An asparagine on a loop of the DUF371 domain-containing protein from a Candidatus Bathyarchaeota archaeon stood out in this binding site, hydrogen-bonded to the backbones of two antibody loops at once. Nearby lay strands bearing lysines and an isoleucine, and a loop with a pair of acidic residues.

Target sequence: MKHVYSFKAHGHENIRSKHQTTLMTTTDSELTPRGDCIIAVSASTGLQQLPLEIKEAAKKPETKITLTLFVEDYSFKTVGRGDSELTYSDPVDIVARKSTYTCGRTLMVDADKAATDIPETILEILQDPNTIIKIQLTYETQ

Starting antibody Fv: VH: QVQLVQSGAEVKKPGASVKVSCKASGYTFTGSDMHWVRQAPGQGLEWMGYIAIKKGRTKYNEKFRGKATMTSDTSASTAYMELSSLRSDDTAVYYCARKNGPDLGLDYWGQGTTVTVSS VL: DIVMTQSPSTLSASVGDRVTITCKASQDIVDVLAWYQQKPGKAPKLLISDASKLESGVPSRFSGSGSGTEFTLTISSLQPDDFATYFCQQYWSMPRTFGQGTKLEIK

Backbone model:
């Protein structure tokens, strides 16, 4: 079974993408350089707004979860897994984690990449506030 | 009031080059991107690329890579597009158009510059 | 490239008619689509952004709808000023692409 969900977000001049263990989108439009896990702002959704069938898929530890970021003709992906403690309850943030920590904004655990892994060429595009960012979430369950 | 004023019509021979200007007024020039769109006679619209004015970063439609060069002069609030090695099928109207945010289409357009390439 | 296919290519209608122009994307573009109006010898004019957001100064008889791959532009009651060519454009993926246009003619 495979579910795909796409949403949009914006670039921001203060995107740094330096955080070594997380990668995050937010519906908030403001960002200071201190938010070094944030890779996209003004996202059209947080986790709470996602369809119920996607939330159910995320609760299965065997579900493979992929976040793919597209800007212009470049892409970047990070892959993790579901977990029974994922609630998808936060209406603002979406956080991919290399760790196994869960909270209401945790998209997936055991992610293979974080914000710091975004290539410089992509980061330059993300730093343009006129950039539209495409985020695709893919859920694969056997 | 936002305005984009383009340079006048050009007639060129094959192999020549042309540089079209687009002077902006009525807004913060560095806060927006400038797109270029062409329209061949009797044809639809074709997106050519853009320049992100603040940092000068360019992105081209692959069809026009090596053909078009987009630049800007922020002190003059002017964007430029140069076409090189002109051919007869480069004959078109060329528009500059502003993109002032990720959630907007191209909200203000120049009046267009007709480039005619004939032998 | 995402191909934008408009239908019909030409539409004949009378003042007062309700008309609908459709635009199909070859891939899911969410709602990241604009509509433009172009009159002969003039630059295009932005009507709608993000599938349904009416631009300031555009008459309320214009509306847009759709998401994913299918989108419509509707004019609820045609006025003489509305006879023009209409283009959709996706700005979701590179390269940005326009539909081929729909010419709306007086019947």
């Amino acid at each position: 079974m495979k579910h795909v969900y796409s949403f949009k977000a914006h670039g921001h001049e203060n995107i740094r993408s330096k955080h070594q263990t997380t990668l995050m989108t937010t519906t908030d439009s403001e960002l200071t350089p201190r938010g070094d896990c944030i890779i996209a702002v003004s996202a059209s959704t947080g986790l709470q707004q996602l369809p119920l069938e996607i939330k159910e898929a995320a609760k299965k530890p065997e579900t493979k979860i992929t976040l793919t970021l597209f800007v212009e003709d470049y892409s970047f992906k990070t892959v993790g897994r579901g977990d029974s403690e994922l609630t998808y309850s936060d209406p603002v943030d979406i956080v991919a984690r290399k760790s196994t920590y869960t909270c209401g904004r945790t998209l997936m655990v055991d992610a293979d990449k974080a914000a710091t892994d975004i290539p410089e060429t992509i980061l330059e595009i993300l730093q343009d506030p006129n950039t539209i960012i495409k985020i695709q979430l893919t859920y694969e369950t056997q | 009031q936002v305005q984009l004023v383009q340079s006048g019509a050009e007639v060129k021979k094959p192999g020549a080059s042309v540089k079209v200007s687009c002077k902006a007024s009525g807004y913060t020039f560095t806060g927006s991107d400038m797109h270029w769109v062409r329209q061949a006679p009797g044809q639809g619209l074709e997106w050519m690329g853009y320049i992100a004015i603040k940092k000068g970063r360019t992105k081209y439609n692959e069809k026009f890579r090596g053909k078009a060069t987009m630049t800007s002069d922020t002190s003059a609030s002017t964007a430029y597009m140069e076409l090189s090695s002109l051919r007869s099928d480069d004959t078109a109207v060329y528009y500059c158009a502003r993109k002032n945010g990720p959630d907007l289409g191209l909200d203000y357009w120049g009046q267009g510059t007709t480039v005619t390439v004939s032998s | 490239d995402i191909v934008m296919t408009q239908s019909p290519s030409t539409l004949s209608a009378s003042v007062g008619d309700r008309v609908t122009i459709t635009c199909k994307a070859s891939q899911d573009i969410v709602d990241v689509l604009a509509w433009y109006q172009q009159k002969p010898g003039k630059a295009p004019k932005l009507l709608i952004s993000d599938a349904s957001k009416l631009e300031s100064g555009v008459p309320s008889r214009f509306s847009g709808s759709g998401s994913g791959t299918e989108f419509t532009l509707t004019i609820s009651s045609l006025q003489p000023d509305d006879f023009a060519t209409y283009f959709c454009q996706q700005y979701w993926s590179m390269p940005r692409t326009f539909g081929q246009g729909t010419k709306l003619e007086i019947k």

All structures and outcomes here came from a predictive model, and none was measured in a lab. Antibody residues carry H: or L: for the heavy or light chain, numbered sequentially along each, while target residues have no prefix. Each step was made on the best design so far, called the template, and compared with it.

## Step 1: H:N100K and H:D103V

Together, H:N100K and H:D103V in CDR-H3 were predicted to be severely damaging. H:D103 had formed a salt bridge with K8 and a hydrogen bond with H10, while H:N100 only grazed N130. The variant could not be placed reliably. Valine cannot make those polar bonds, but either replacement could have been responsible.

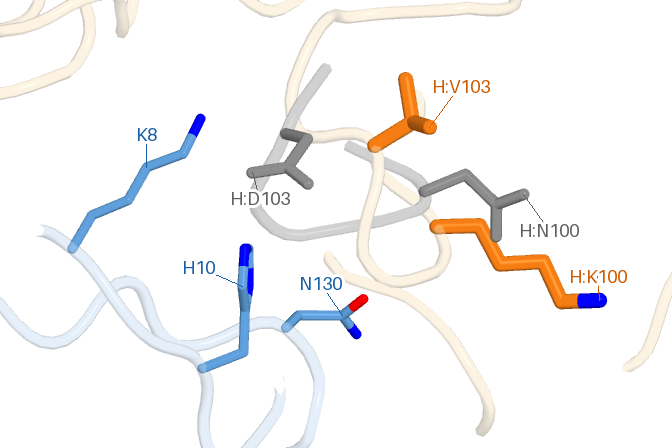
H:D103V and H:N100K near K8, H10 and N130, with old side chains gray, new ones orange and target residues blue. Throughout, dashed lines are the polar contacts of just the one model drawn; only those that persist from model to model count as bonds in the text.

## Step 2: L:S93F

L:S93F in CDR-L3 was superior by the score and entered the template. Both serine and phenylalanine merely brushed K134, so the local contacts do not explain the gain. Elsewhere, H:K55 picked up a hydrogen bond to Q127 and L:W92 settled against I132.

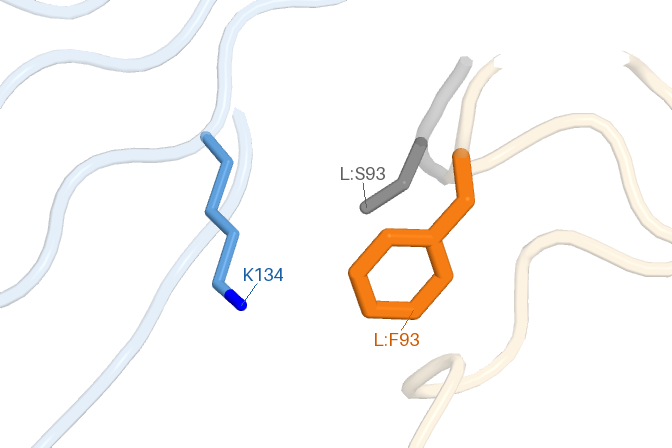
L:S93F beside target K134.

## Step 3: H:P102R

The CDR-H3 replacement H:P102R was predicted to destabilize the complex greatly. Proline had rested against H10, N130 and I132, and with arginine no dependable arrangement emerged. A long, charged side chain may fit poorly where a compact ring sat.

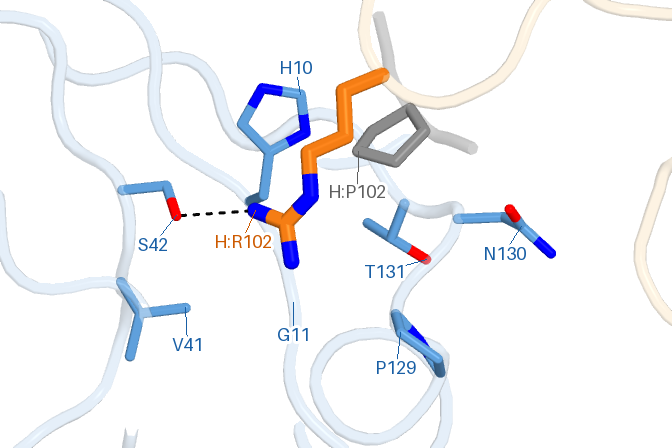
H:P102R with nearby target residues, including H10, S42 and N130.

## Step 4: H:N100Q and H:P102L

Pairing H:N100Q with H:P102L gave a design far inferior by the score. Glutamine, like asparagine, hardly reached N130. Leucine kept the contact with H10 but met S42 instead of N130 and I132, and L:V32 and L:W92 also lost I132. This suggests a shifted interface, though the two replacements were not tested apart.

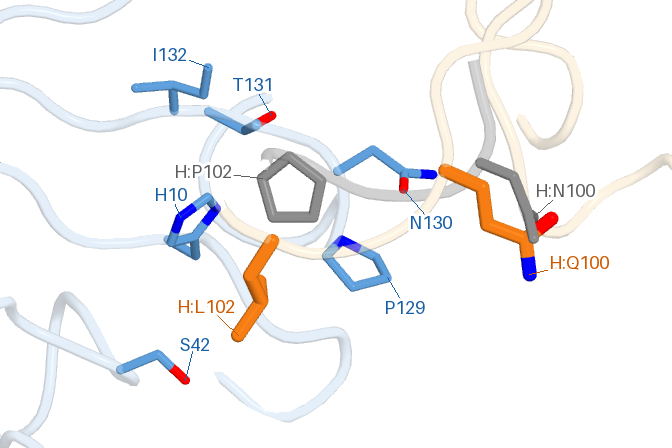
H:P102L and H:N100Q among target residues including H10, S42, N130 and I132.

## Step 5: H:P102I

H:P102I alone was predicted to be highly damaging. Proline's fit against H10, N130 and I132 gave way to a complex too uncertain to interpret. Since isoleucine is also nonpolar, proline's shape or its restraint on the backbone probably mattered more than hydrophobicity.

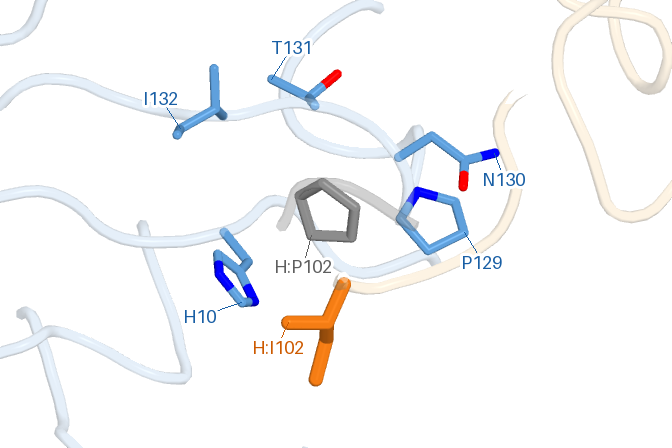
H:P102I laid onto the template's pose, near H10, N130 and I132.

## Step 6: H:Y50E

With H:Y50E in CDR-H2, the design was much inferior by the score. Tyrosine had hydrogen-bonded to E72, whereas glutamate found no lasting partner. The replacement removed a donor and probably brought a repelling charge toward the acidic loop.

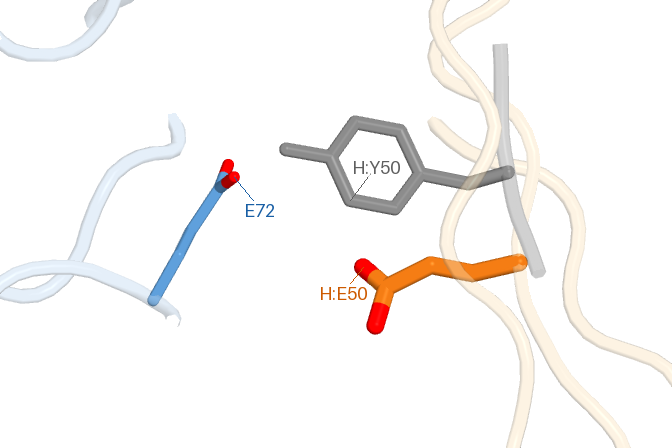
H:Y50E and target E72.

## Step 7: L:V30L and L:M94A

The combination of L:V30L and L:M94A was predicted to be advantageous, and both were carried forward. In CDR-L1, leucine reached F7, where valine had made no consistent contact. In CDR-L3, alanine still lay against E72, whose salt bridge passed from H:R57 to L:R96. Longer reach at one position and less bulk at the other may both have helped, but their shares are unknown.

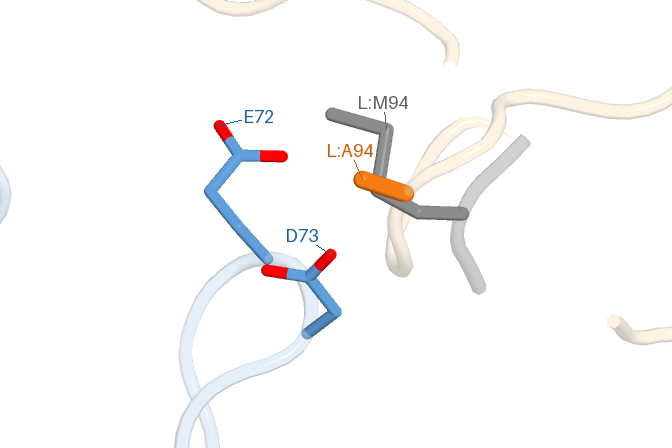
L:M94A beside target E72 and D73.

## Step 8: L:Y91V and L:F93M

Introducing L:Y91V and L:F93M into CDR-L3 was predicted to destabilize the complex. In the current template, L:Y91 leaned on I132, and L:F93 on F70 and K134. Valine scarcely touched I132, and methionine only skimmed E72 and D73. Lost aromatic packing at either position is a plausible cause.

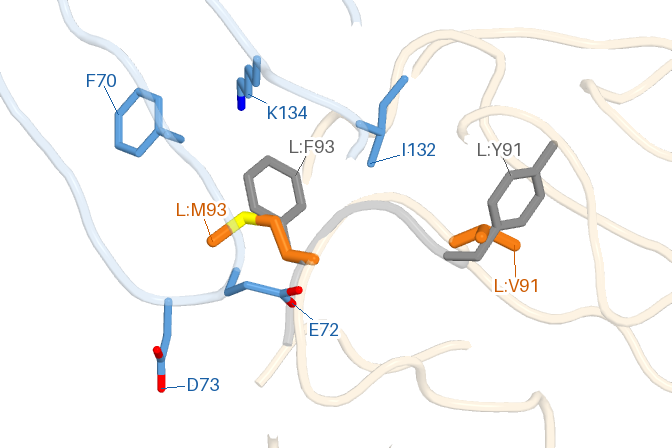
L:F93M and L:Y91V with F70, E72, D73, I132 and K134.

## Step 9: L:W92L

L:W92L was predicted to stabilize the complex and joined the template. This CDR-L3 tryptophan had spread across K8, I132, I133 and K134, and leucine retained only I132 and K134. However, L:D28 gained a salt bridge and a backbone hydrogen bond with K134, and H:P102 recovered a contact with I132 lost in step 7. The smaller side chain may have let its neighbors sit better.

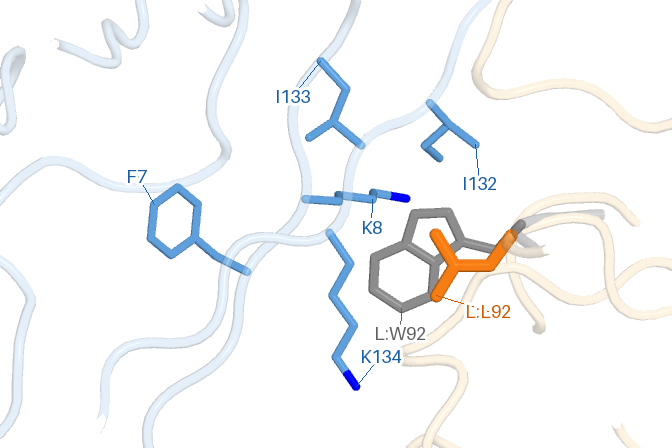
L:W92L with F7, K8, I132, I133 and K134.

## Step 10: H:G101S

H:G101S in CDR-H3 was predicted to be tolerated, with no real gain, so glycine stayed. Serine preserved the backbone hydrogen bond to N130, which needs no particular side chain. H:D103 lost its salt bridge to K8 and its packing against H10 at little apparent cost, hinting that these were dispensable here.

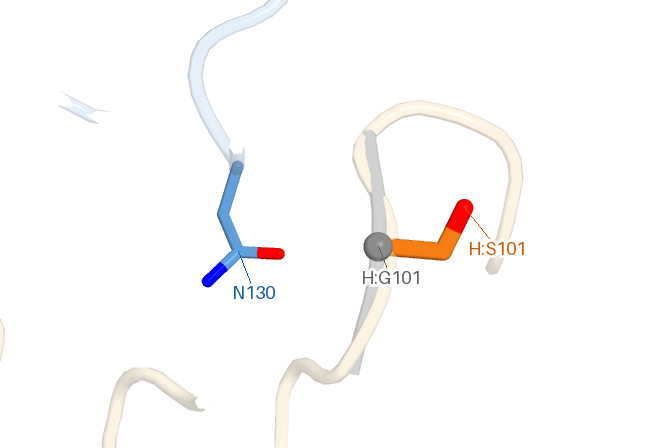
H:G101S next to target N130.

## Step 11: L:D31N

By the score, L:D31N in CDR-L1 was about level with the template, which remained unchanged. A salt bridge to K8 became a hydrogen bond. A neutral polar partner seemed sufficient, perhaps because L:D50 and H:D103 already offered that lysine negative charge.

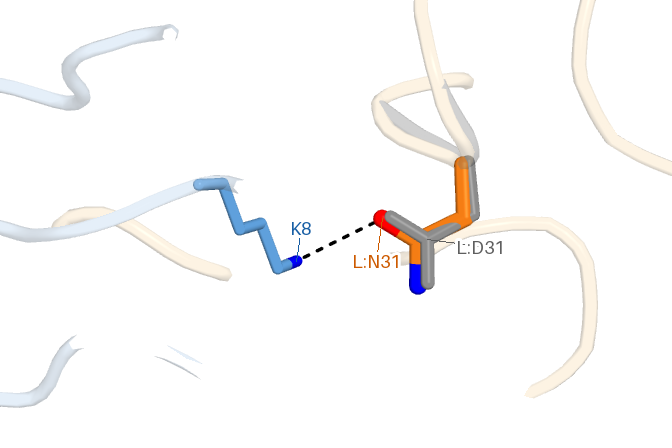
L:D31N next to target K8.

## Step 12: H:R57N

The CDR-H2 replacement H:R57N was predicted to be roughly neutral and was not kept. Arginine had lain along E124 and I125 and formed a salt bridge with D128, while asparagine made only glancing contact with E124. A regained hydrogen bond from H:K55 to Q127 may have compensated, or the arginine may have contributed little.

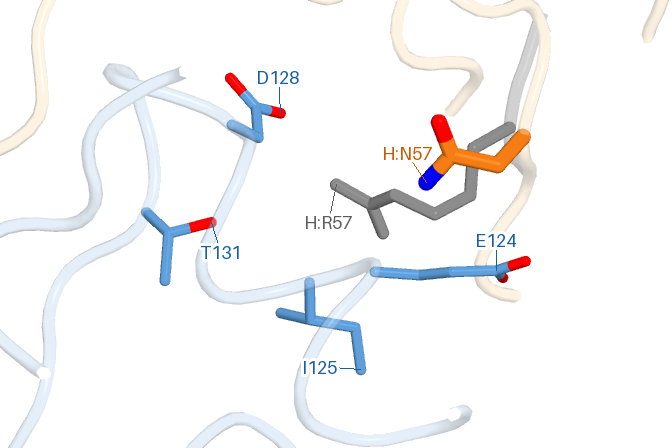
H:R57N with E124, I125, D128 and T131.

## Step 13: L:F93Y and L:A94M

A variant carrying L:F93Y and L:A94M came out inferior by the score. Tyrosine traded packing on F70 for a hydrogen bond to K134. Methionine touched E72 and D73 but lacked alanine's backbone-to-backbone hydrogen bond with E72, whose salt bridge returned from L:R96 to H:R57. That mirrored step 7 and suggests crowding at the acidic loop, although the tyrosine may also have contributed.

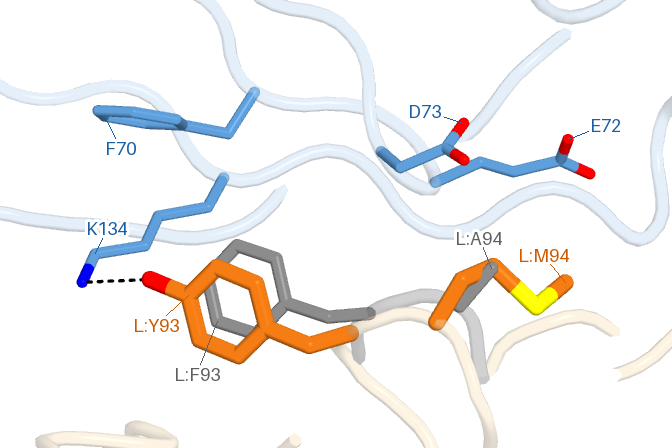
L:A94M and L:F93Y with F70, E72, D73 and K134.

## Step 14: L:D28L and L:L92W

L:D28L with L:L92W was predicted to destabilize the complex sharply. In CDR-L1, leucine lost both of the aspartate's bonds to K134 and found no stable contact. Tryptophan added packing on K8 and a backbone hydrogen bond to K134, but L:L30 lost touch with both lysines. Step 9 had already favored leucine over this tryptophan, and removing the aspartate probably added to the cost.

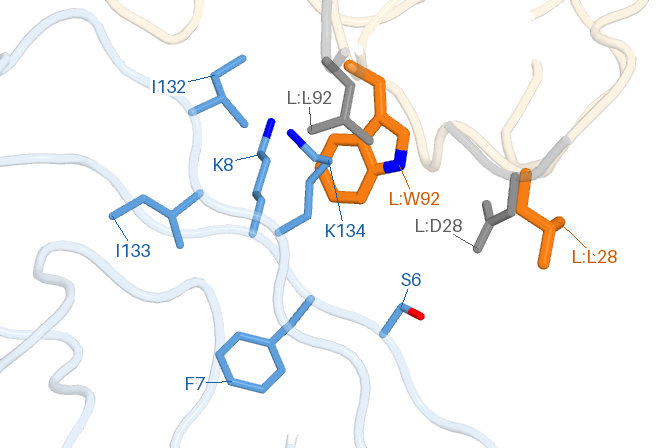
L:L92W and L:D28L among target residues including K8, I132 and K134.

## What the predictions favor

The best design was the template from step 9, carrying L:V30L, L:W92L, L:S93F and L:M94A. It was far superior to the start by the score, and its interface was predicted with confidence.

Final sequence: VH: QVQLVQSGAEVKKPGASVKVSCKASGYTFTGSDMHWVRQAPGQGLEWMGYIAIKKGRTKYNEKFRGKATMTSDTSASTAYMELSSLRSDDTAVYYCARKNGPDLGLDYWGQGTTVTVSS VL: DIVMTQSPSTLSASVGDRVTITCKASQDILDVLAWYQQKPGKAPKLLISDASKLESGVPSRFSGSGSGTEFTLTISSLQPDDFATYFCQQYLFAPRTFGQGTKLEIK

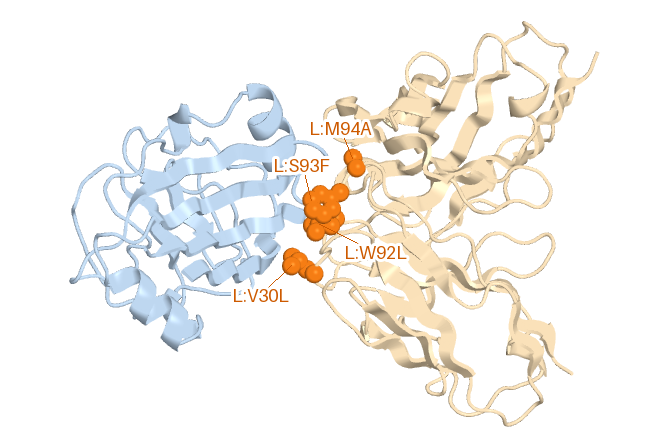
The whole final complex, with the target pale blue, the binder pale orange and side chains that differ from the start as orange spheres.

On the heavy chain, the predictions favor proline at H:102 against H10, N130 and I132, and tyrosine at H:50 as a hydrogen-bond partner for E72. The backbones of H:G31 and H:G101 held N130. Larger side chains at H:102 and an acid at H:50 are best avoided.

On the light chain, they favor leucine over tryptophan at L:92, against I132 and K134, and phenylalanine at L:93, against F70. Evidence from paired replacements also supports leucine at L:30 near F7, a small residue at L:94 beside E72 and an acid at L:28 for K134, and it cautions against valine at L:91 or H:103. There was more freedom at H:57, H:101 and L:31, where small, neutral polar replacements were predicted to change little.